Engineer: The target is a PqqD family protein from Paraglaciecola.

Target sequence: MQLVLKEGLLIQKVVDELVILEPQSGDYFTLNNMGALMLEKLQAGQSHQQIATHISAEYAVDTAVVEQDLNALLTQLAQVGLAK

Starting nanobody, numbered sequentially along the chain: DVQLVESGGGLVQPGGSLRLSCAASGFTSSINFMGWFRQAPGKEREFIGGIILEIDEPYYAVSVKGRFTISRDNSKNTLYLQMNSLRPEDTAVYYCAAFARSGRGSLSSERYWGQGTLVTVSS

Structure prediction before any mutation:
């Protein structure tokens, strides 16, 4: 399922994390440094495999672990209503 | 435990001003955002504005932009809401909130709420 973020979100980078605020509900979320990096690469159009390869090489983490984290992030975004 | 205590609510005439305070205790480095919400009778809770603590950057809802100002005193761990040009529509219970990373997974959303302070705008 392709990631499409909800419109109207306030997204701010703070050091290496992202803060996401939904102004209508006041719901507030934080993406840690890895989640922020994955989201930025997804929005830049990178495939899951490209993201997993880049992060695995740079952070010495198995590509399978990165793929699992990426899928978990996408699931969480959909579950909390930040993604369509 | 994070504790938030609002104060400064009361009765004020239309056009008047009021300053709310939120004293925070039990803070940890995991708290990264503080904000103000309000709930009028029979309505859903409404976001007013807040501050990302690390960069001290305030954000405001459109309904209050230009009339309300959010600030804080780092030395006292206190968040303020300055409300000017008050209208009867601003009558509500005002809540302070703090938001934290959970430390679990890539996405987190943990919240703490104060007890609320009543603001009544009426002649």
């Amino acid at each position: 399922m392709q990631l499409v973020l909800k419109e109207g979100l306030l997204i701010q980078k703070v050091v290496d994390e992202l803060v996401i605020l939904e102004p209508q509900s006041g719901d507030y979320f934080t993406l840690n440094n890895m989640g922020a990096l994955m989201l930025e690469k997804l929005q830049a159009g990178q495939s899951h495999q490209q993201i997993a390869t880049h992060i695995s090489a740079e952070y010495a983490v198995d590509t399978a672990v990165v793929e699992q984290d990426l899928n978990a992030l996408l699931t969480q975004l959909a579950q909390v209503g930040l993604a369509k | 435990d994070v504790q938030l205590v609002e104060s400064g609510g009361g009765l004020v005439q239309p056009g008047g001003s009021l300053r709310l305070s939120c004293a925070a205790s039990g803070f940890t480095s995991s708290i990264n955002f503080m904000g103000w919400f309000r709930q009028a009778p029979g309505k859903e809770r409404e976001f007013i504005g807040g501050i990302i603590l690390e960069i001290d950057e305030p954000y405001y809802a459109v309904s209050v932009k230009g009339r309300f100002t959010i600030s804080r005193d780092n030395s006292k761990n206190t968040l303020y809401l300055q409300m000017n040009s008050l209208r009867p529509e601003d009558t509500a219970v005002y809540y302070c909130a703090a938001f934290a990373r959970s430390g679990r997974g890539s996405l987190s959303s943990e919240r703490y709420w104060g007890q609320g302070t009543l603001v009544t705008v009426s002649s």

Analyst: All structures and binding changes here are computational predictions, not experimental observations.

Engineer: What happens with F99→L and S108→K, both in the binder's CDR3?

Analyst: The variant ranks worse than the starting design, which remains the baseline. Binder F99 originally rests against target Y28, while binder S108 shares a backbone hydrogen bond with target T30. Losing an aromatic partner for Y28 may matter, but the variant has no reliable pose, and the replacements' effects cannot be separated.

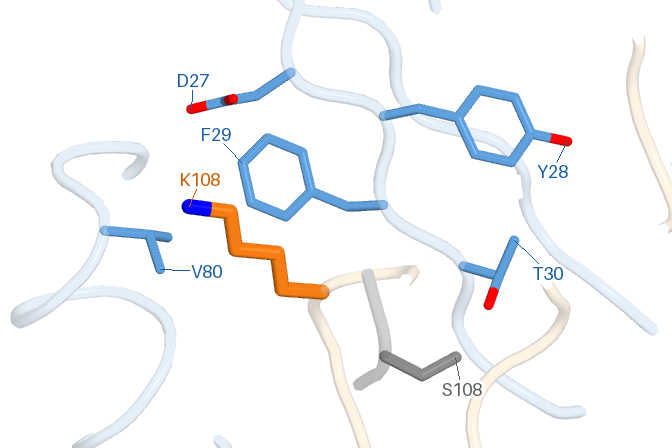
S108→K near target F29 and T30, with the old side chain gray, the new one orange and target residues blue. Each close-up shows one of several predicted models, with close polar atoms joined by dashes; the text follows the consensus of the predictions, so the two can differ.

Engineer: How about N32→Y, in CDR1?

Analyst: It is computed to be unfavorable. The binder's asparagine hydrogen-bonds to target strand residues Y28 and T30 and also leans on Y28. The larger tyrosine may fit poorly among its present neighbors, though its placement is uncertain.

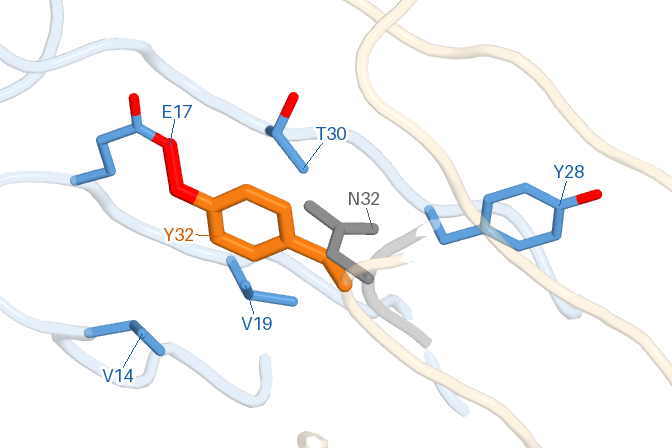
Binder N32→Y beside target V19, Y28 and T30.

Engineer: And N32→W together with S108→Y?

Analyst: That pair is inferior by the score. Two small polar residues that hydrogen-bond to target T30 become bulky aromatics. They might disturb the fit along that strand, but there is no dependable structure to implicate either one.

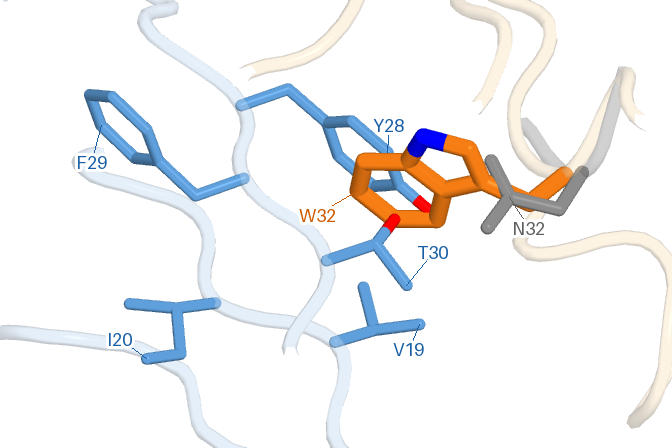
Binder N32→W overlaid on the baseline pose, near target Y28 and T30.

Engineer: What does L107→P do in CDR3?

Analyst: It is predicted to destabilize the complex. The leucine sits between target strand residues F29 and L31 and helix residues Q76 and L77. The new pose is unresolved, but proline has less reach and restricts the backbone, so it probably fills this largely nonpolar pocket poorly.

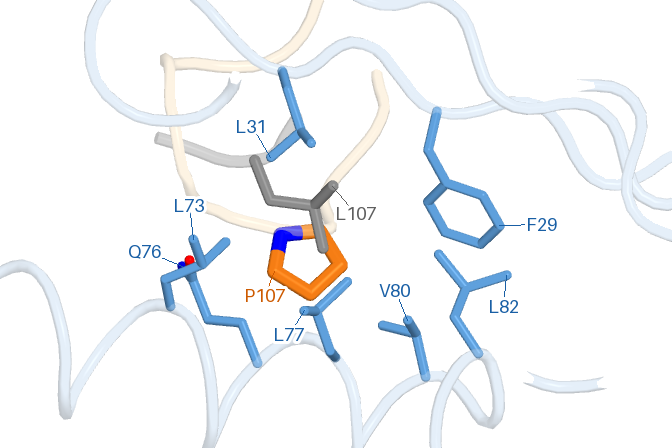
L107→P overlaid on the baseline pose, among target F29, L31, Q76 and L77.

Engineer: Staying in CDR3, what about F99→M with G105→R?

Analyst: The ranking is about the same, so the baseline stays. Binder F99 touches target Y28, and the backbone of binder G105 hydrogen-bonds to target N32. Neither new residue can be placed reliably; both may be tolerated, or their effects may cancel.

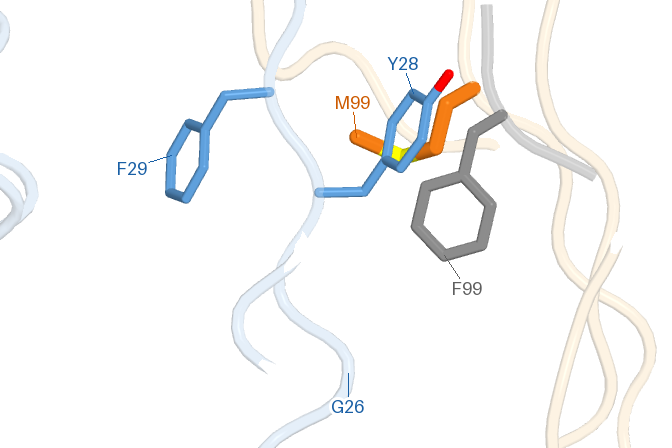
F99→M near target G26, Y28 and F29.

Engineer: How do L107→W, S108→E and S109→R fare together?

Analyst: They rank worse. This CDR3 stretch supplies the pocket leucine, the backbone bond to target T30, and a serine at 109 that touches target F29 and bonds to the backbone of target Y28. Three larger side chains could crowd that close fit, although no trustworthy pose shows it.

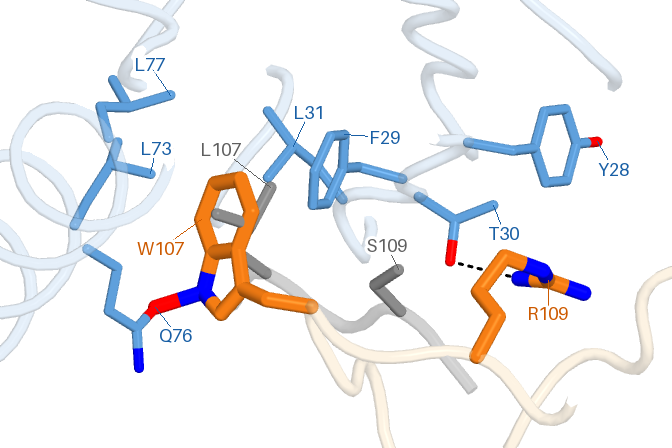
L107→W and S109→R with target Y28, F29, L31 and Q76.

Engineer: And L107→H alone?

Analyst: The replacement is computed to be unfavorable. Histidine's contacts are uncertain, but its polar ring is plausibly a poorer match than leucine for the hydrophobic side chains of target F29, L31 and L77.

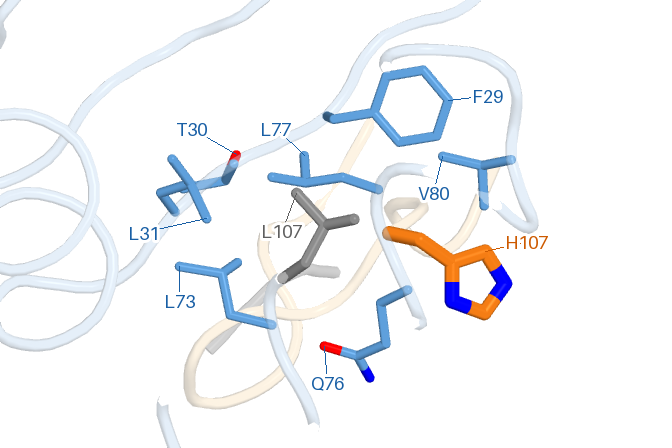
L107→H overlaid on the baseline pose, near target F29, L31 and L77.

Engineer: What comes of E54→V in CDR2 plus S108→F?

Analyst: By the score, the variant is inferior. Binder E54 lies against target V14, and binder S108 holds target T30 through its backbone. Valine might seem suited to a nonpolar neighbor, but the new geometry is unclear, and the old contacts don't explain the decline.

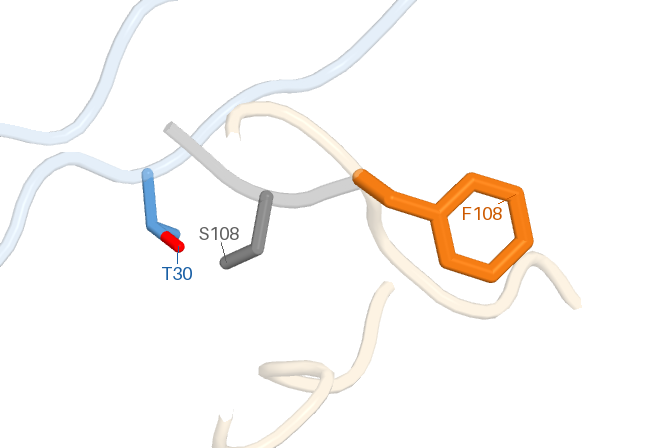
S108→F beside target T30.

Engineer: Suppose N32→R is combined with I55→V and Y59→F in CDR2.

Analyst: That is computed to be roughly neutral and is not kept. In the baseline, binder N32 bonds to target Y28 and T30, binder I55 touches target Q12 and V14, and binder Y59 touches target L10 and bonds to Q12. Phenylalanine lacks tyrosine's hydroxyl, so that last bond may be dispensable, though compensation is possible and the pose is uncertain.

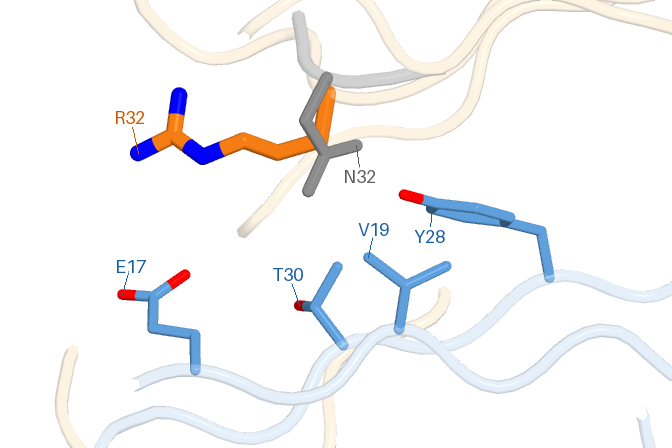
Binder N32→R near target E17, V19, Y28 and T30.

Engineer: What about F33→L in CDR1?

Analyst: It ranks worse. The phenylalanine nestles against target L21 and Y28. Leucine cannot be placed with confidence, but removing the ring with no other change may leave that surface less well covered.

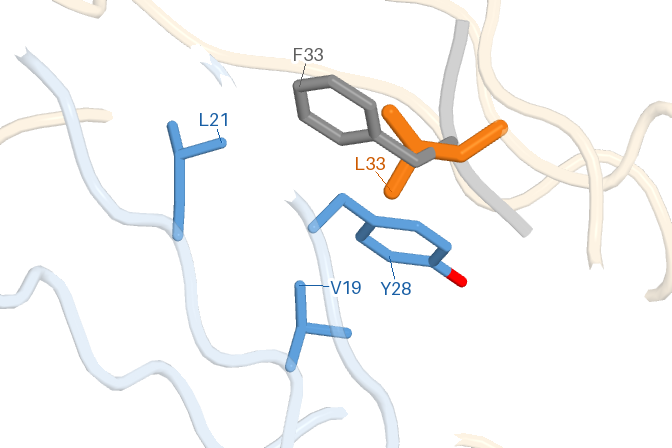
F33→L with target V19, L21 and Y28.

Engineer: How do E57→D in CDR2 and S106→M in CDR3 turn out?

Analyst: This variant ranks far better and becomes the baseline. Methionine keeps serine's backbone hydrogen bond with target N32 and adds packing against that residue and target helix residues M34, G35, M38, D69 and L73. Binder position 57 has no persistent contact before or after, so the flexible, nonpolar methionine is the likelier contributor, though it is not tested alone. Elsewhere, binder F47 gains target S25 and binder Y59 gains target P23, while binder I52 loses target Q12.

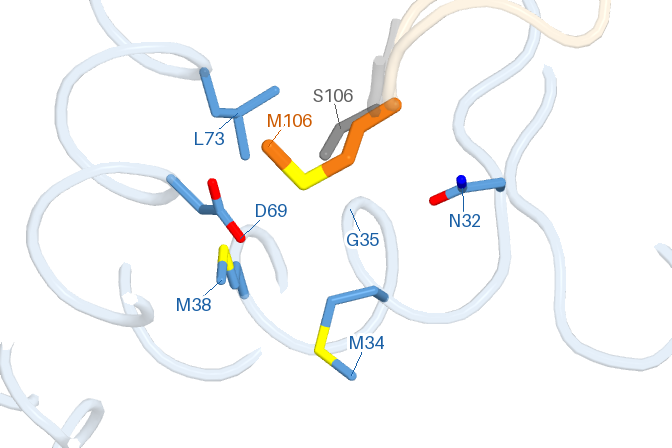
S106→M among target N32, M34, G35, M38, D69 and L73.

Engineer: From there, what do I52→L in CDR2 and S108→V do?

Analyst: They are predicted to destabilize the complex greatly. Binder I52 contacts target V19 and Y28, and binder S108 pairs with the backbone of target T30. Altered branching at 52 could spoil the packing, or valine could hinder the pairing, but there is no credible pose to decide.

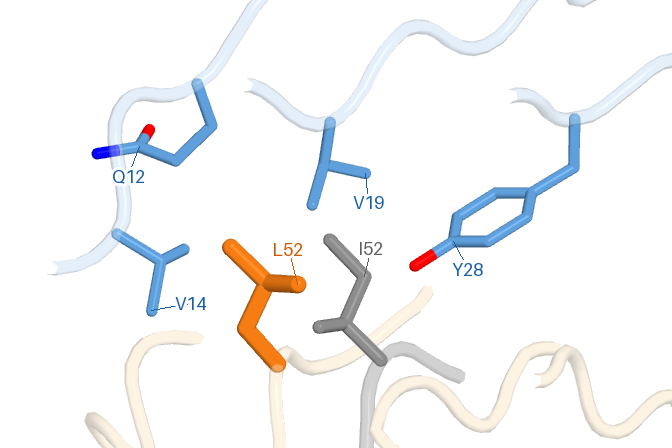
I52→L near target Q12, V14, V19 and Y28.

Engineer: What does N32→Y do on this baseline?

Analyst: It is inferior by the score. The binder's asparagine touches target Y28 and hydrogen-bonds to target T30, whereas tyrosine bonds to target E17 and merely rests on T30. The new bond apparently does not repay what is lost along the strand.

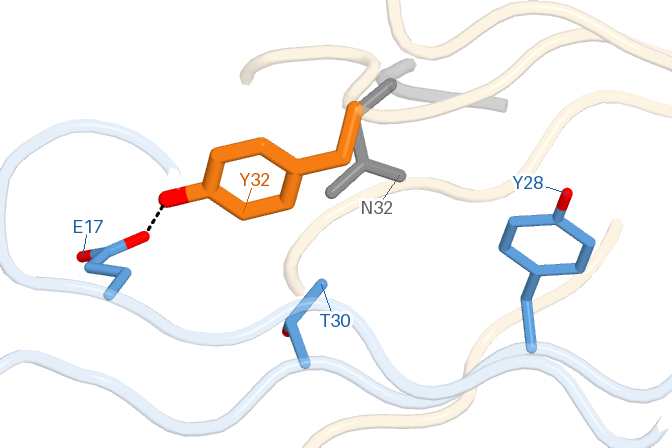
Binder N32→Y with target E17, Y28 and T30.

Engineer: And the combination of F33→A, F99→Y and L107→I?

Analyst: It is computed to be favorable, and all three enter the baseline. Alanine gives up target L21 but still touches target Y28. Tyrosine keeps an aromatic ring against Y28, reaches target D27 and hydrogen-bonds to the backbone of target G26. Isoleucine retains leucine's pocket contacts and adds target L73.

Among other shifts, the backbone of binder I51 now bonds to target Y28, while binder N32 loses its contact there. The smaller alanine may let the binder settle differently around that ring, but no single replacement can take the credit.

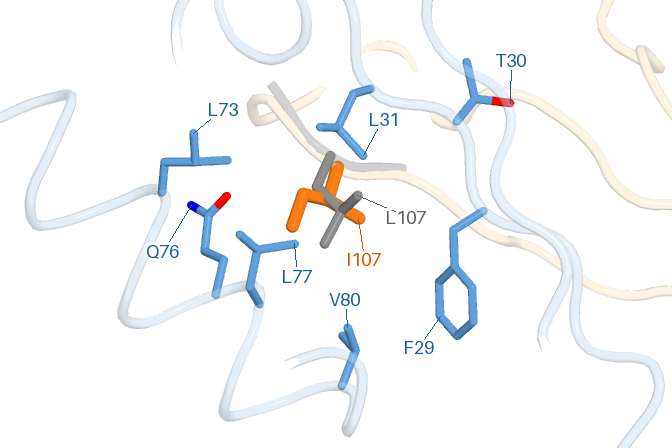
L107→I among target F29, L31, L73, Q76 and L77.

Engineer: How does M106→L compare?

Analyst: It is about level by the score, so methionine stays. Leucine preserves the backbone bond with target N32 and the packing against target G35, D69 and L73. It trades packing on target N32 and A72 for target M34, suggesting that either nonpolar chain can cover this patch.

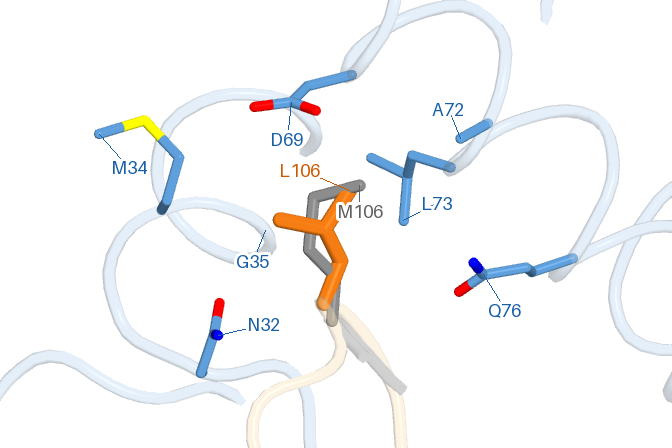
M106→L near target N32, M34, G35, D69 and L73.

Engineer: What about M34→I in the binder's CDR1, with E54→M and I107→Y?

Analyst: That variant ranks worse. Binder M34 only grazes target Y28, and isoleucine there makes no lasting contact. Binder position 54 touches target V14 either way. Tyrosine at 107 loses target L73 and L77 and meets target V80 instead, so its ring may sit poorly in the pocket, although the other replacements could contribute.

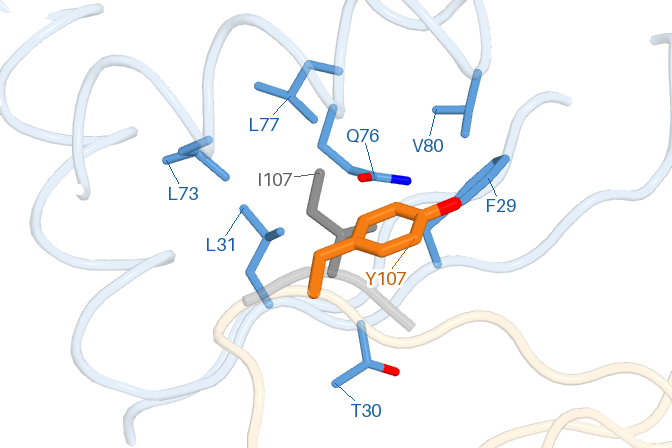
I107→Y with target F29, L31, L73, L77 and V80.

Engineer: And I55→L, in CDR2?

Analyst: Predicted stability is essentially unchanged, and isoleucine is retained. Both side chains lie against target Q12 and V14, consistent with their similar size and chemistry. Binder S109 loses its bond to the backbone of target Y28 without an evident net cost.

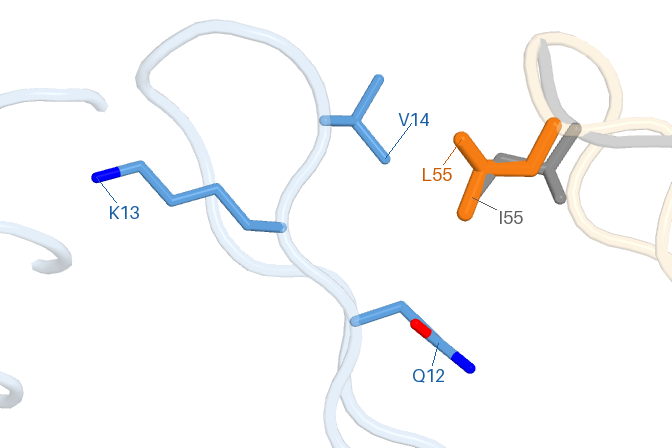
I55→L beside target Q12, K13 and V14.

Engineer: What does S108→D do alone?

Analyst: It ranks about the same, so serine stays. Aspartate keeps the bond with target T30, which runs between backbones and needs no particular side chain. That doesn't show that anything fits here: the other replacements at 108 all come in combinations that rank worse.

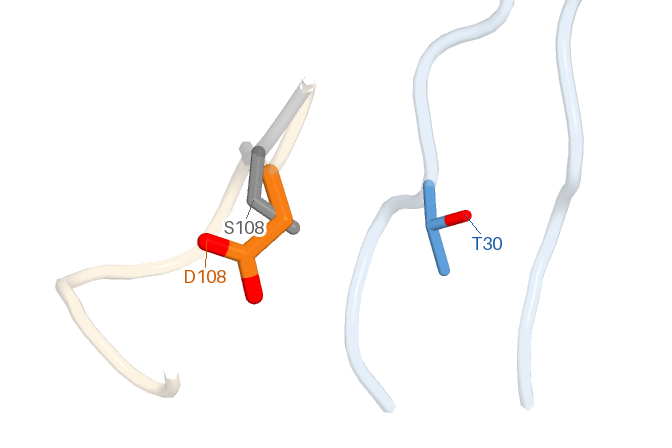
S108→D next to target T30.

Engineer: How does N32→Y fare on the current baseline?

Analyst: Here it is predicted to stabilize the complex, and it is kept. The binder's asparagine now offers only a hydrogen bond to target T30. Tyrosine packs against target V19, Y28, F29 and T30 and hydrogen-bonds to the backbone from Y28 through T30. Binder M106 also gains target M34, while binder I52 and S109 lose their contacts with target Y28.

The same replacement is unfavorable on both earlier baselines, and only F33→A, F99→Y and L107→I separate this case from the previous one. The neighboring alanine plausibly makes room for the ring, though that is not isolated.

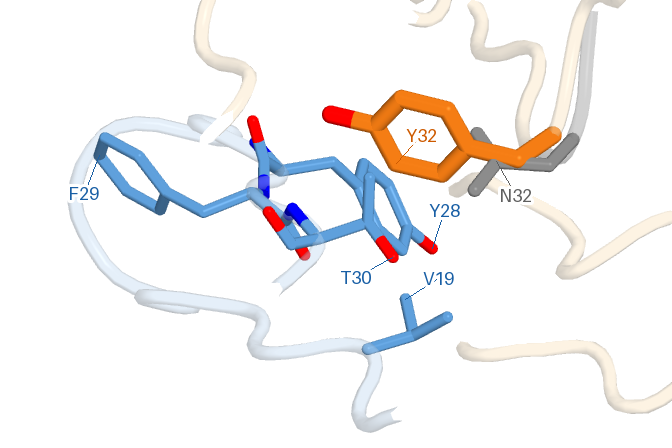
Binder N32→Y against target V19, Y28, F29 and T30.

Engineer: Which design is best overall?

Analyst: This last one, which carries N32→Y, F33→A, E57→D, F99→Y, S106→M and L107→I. It ranks far better than the start, and its interface is predicted with confidence.

Final sequence: DVQLVESGGGLVQPGGSLRLSCAASGFTSSIYAMGWFRQAPGKEREFIGGIILEIDDPYYAVSVKGRFTISRDNSKNTLYLQMNSLRPEDTAVYYCAAYARSGRGMISSERYWGQGTLVTVSS

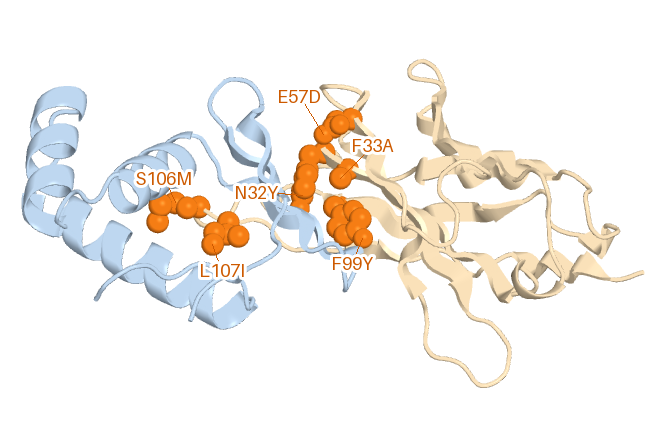
The whole final complex, with the target pale blue, the binder pale orange and side chains that differ from the start as orange spheres.

Engineer: So what does this target want from a binder?

Analyst: The predictions favor a CDR3 whose backbone at 106 and 108 pairs with target N32 and T30 while nonpolar side chains reach the helices. That means methionine or leucine at 106, isoleucine or leucine at 107, and serine or aspartate at 108.

Around target Y28, they favor binder tyrosines at 32 and 99 together with a small alanine at 33. Binder F37, F47, I52, I55 and Y59 supply nonpolar packing over the strands and adjoining loop, and binder R101 and R111 form salt bridges with target E17 and D27, respectively, although neither arginine is varied.

They disfavor proline or histidine at 107, and probably large aromatics there, as well as F33→L alone and especially I52→L paired with S108→V. Tyrosine at 32 is disfavored in the designs that retain binder F33, so those neighbors are best chosen together.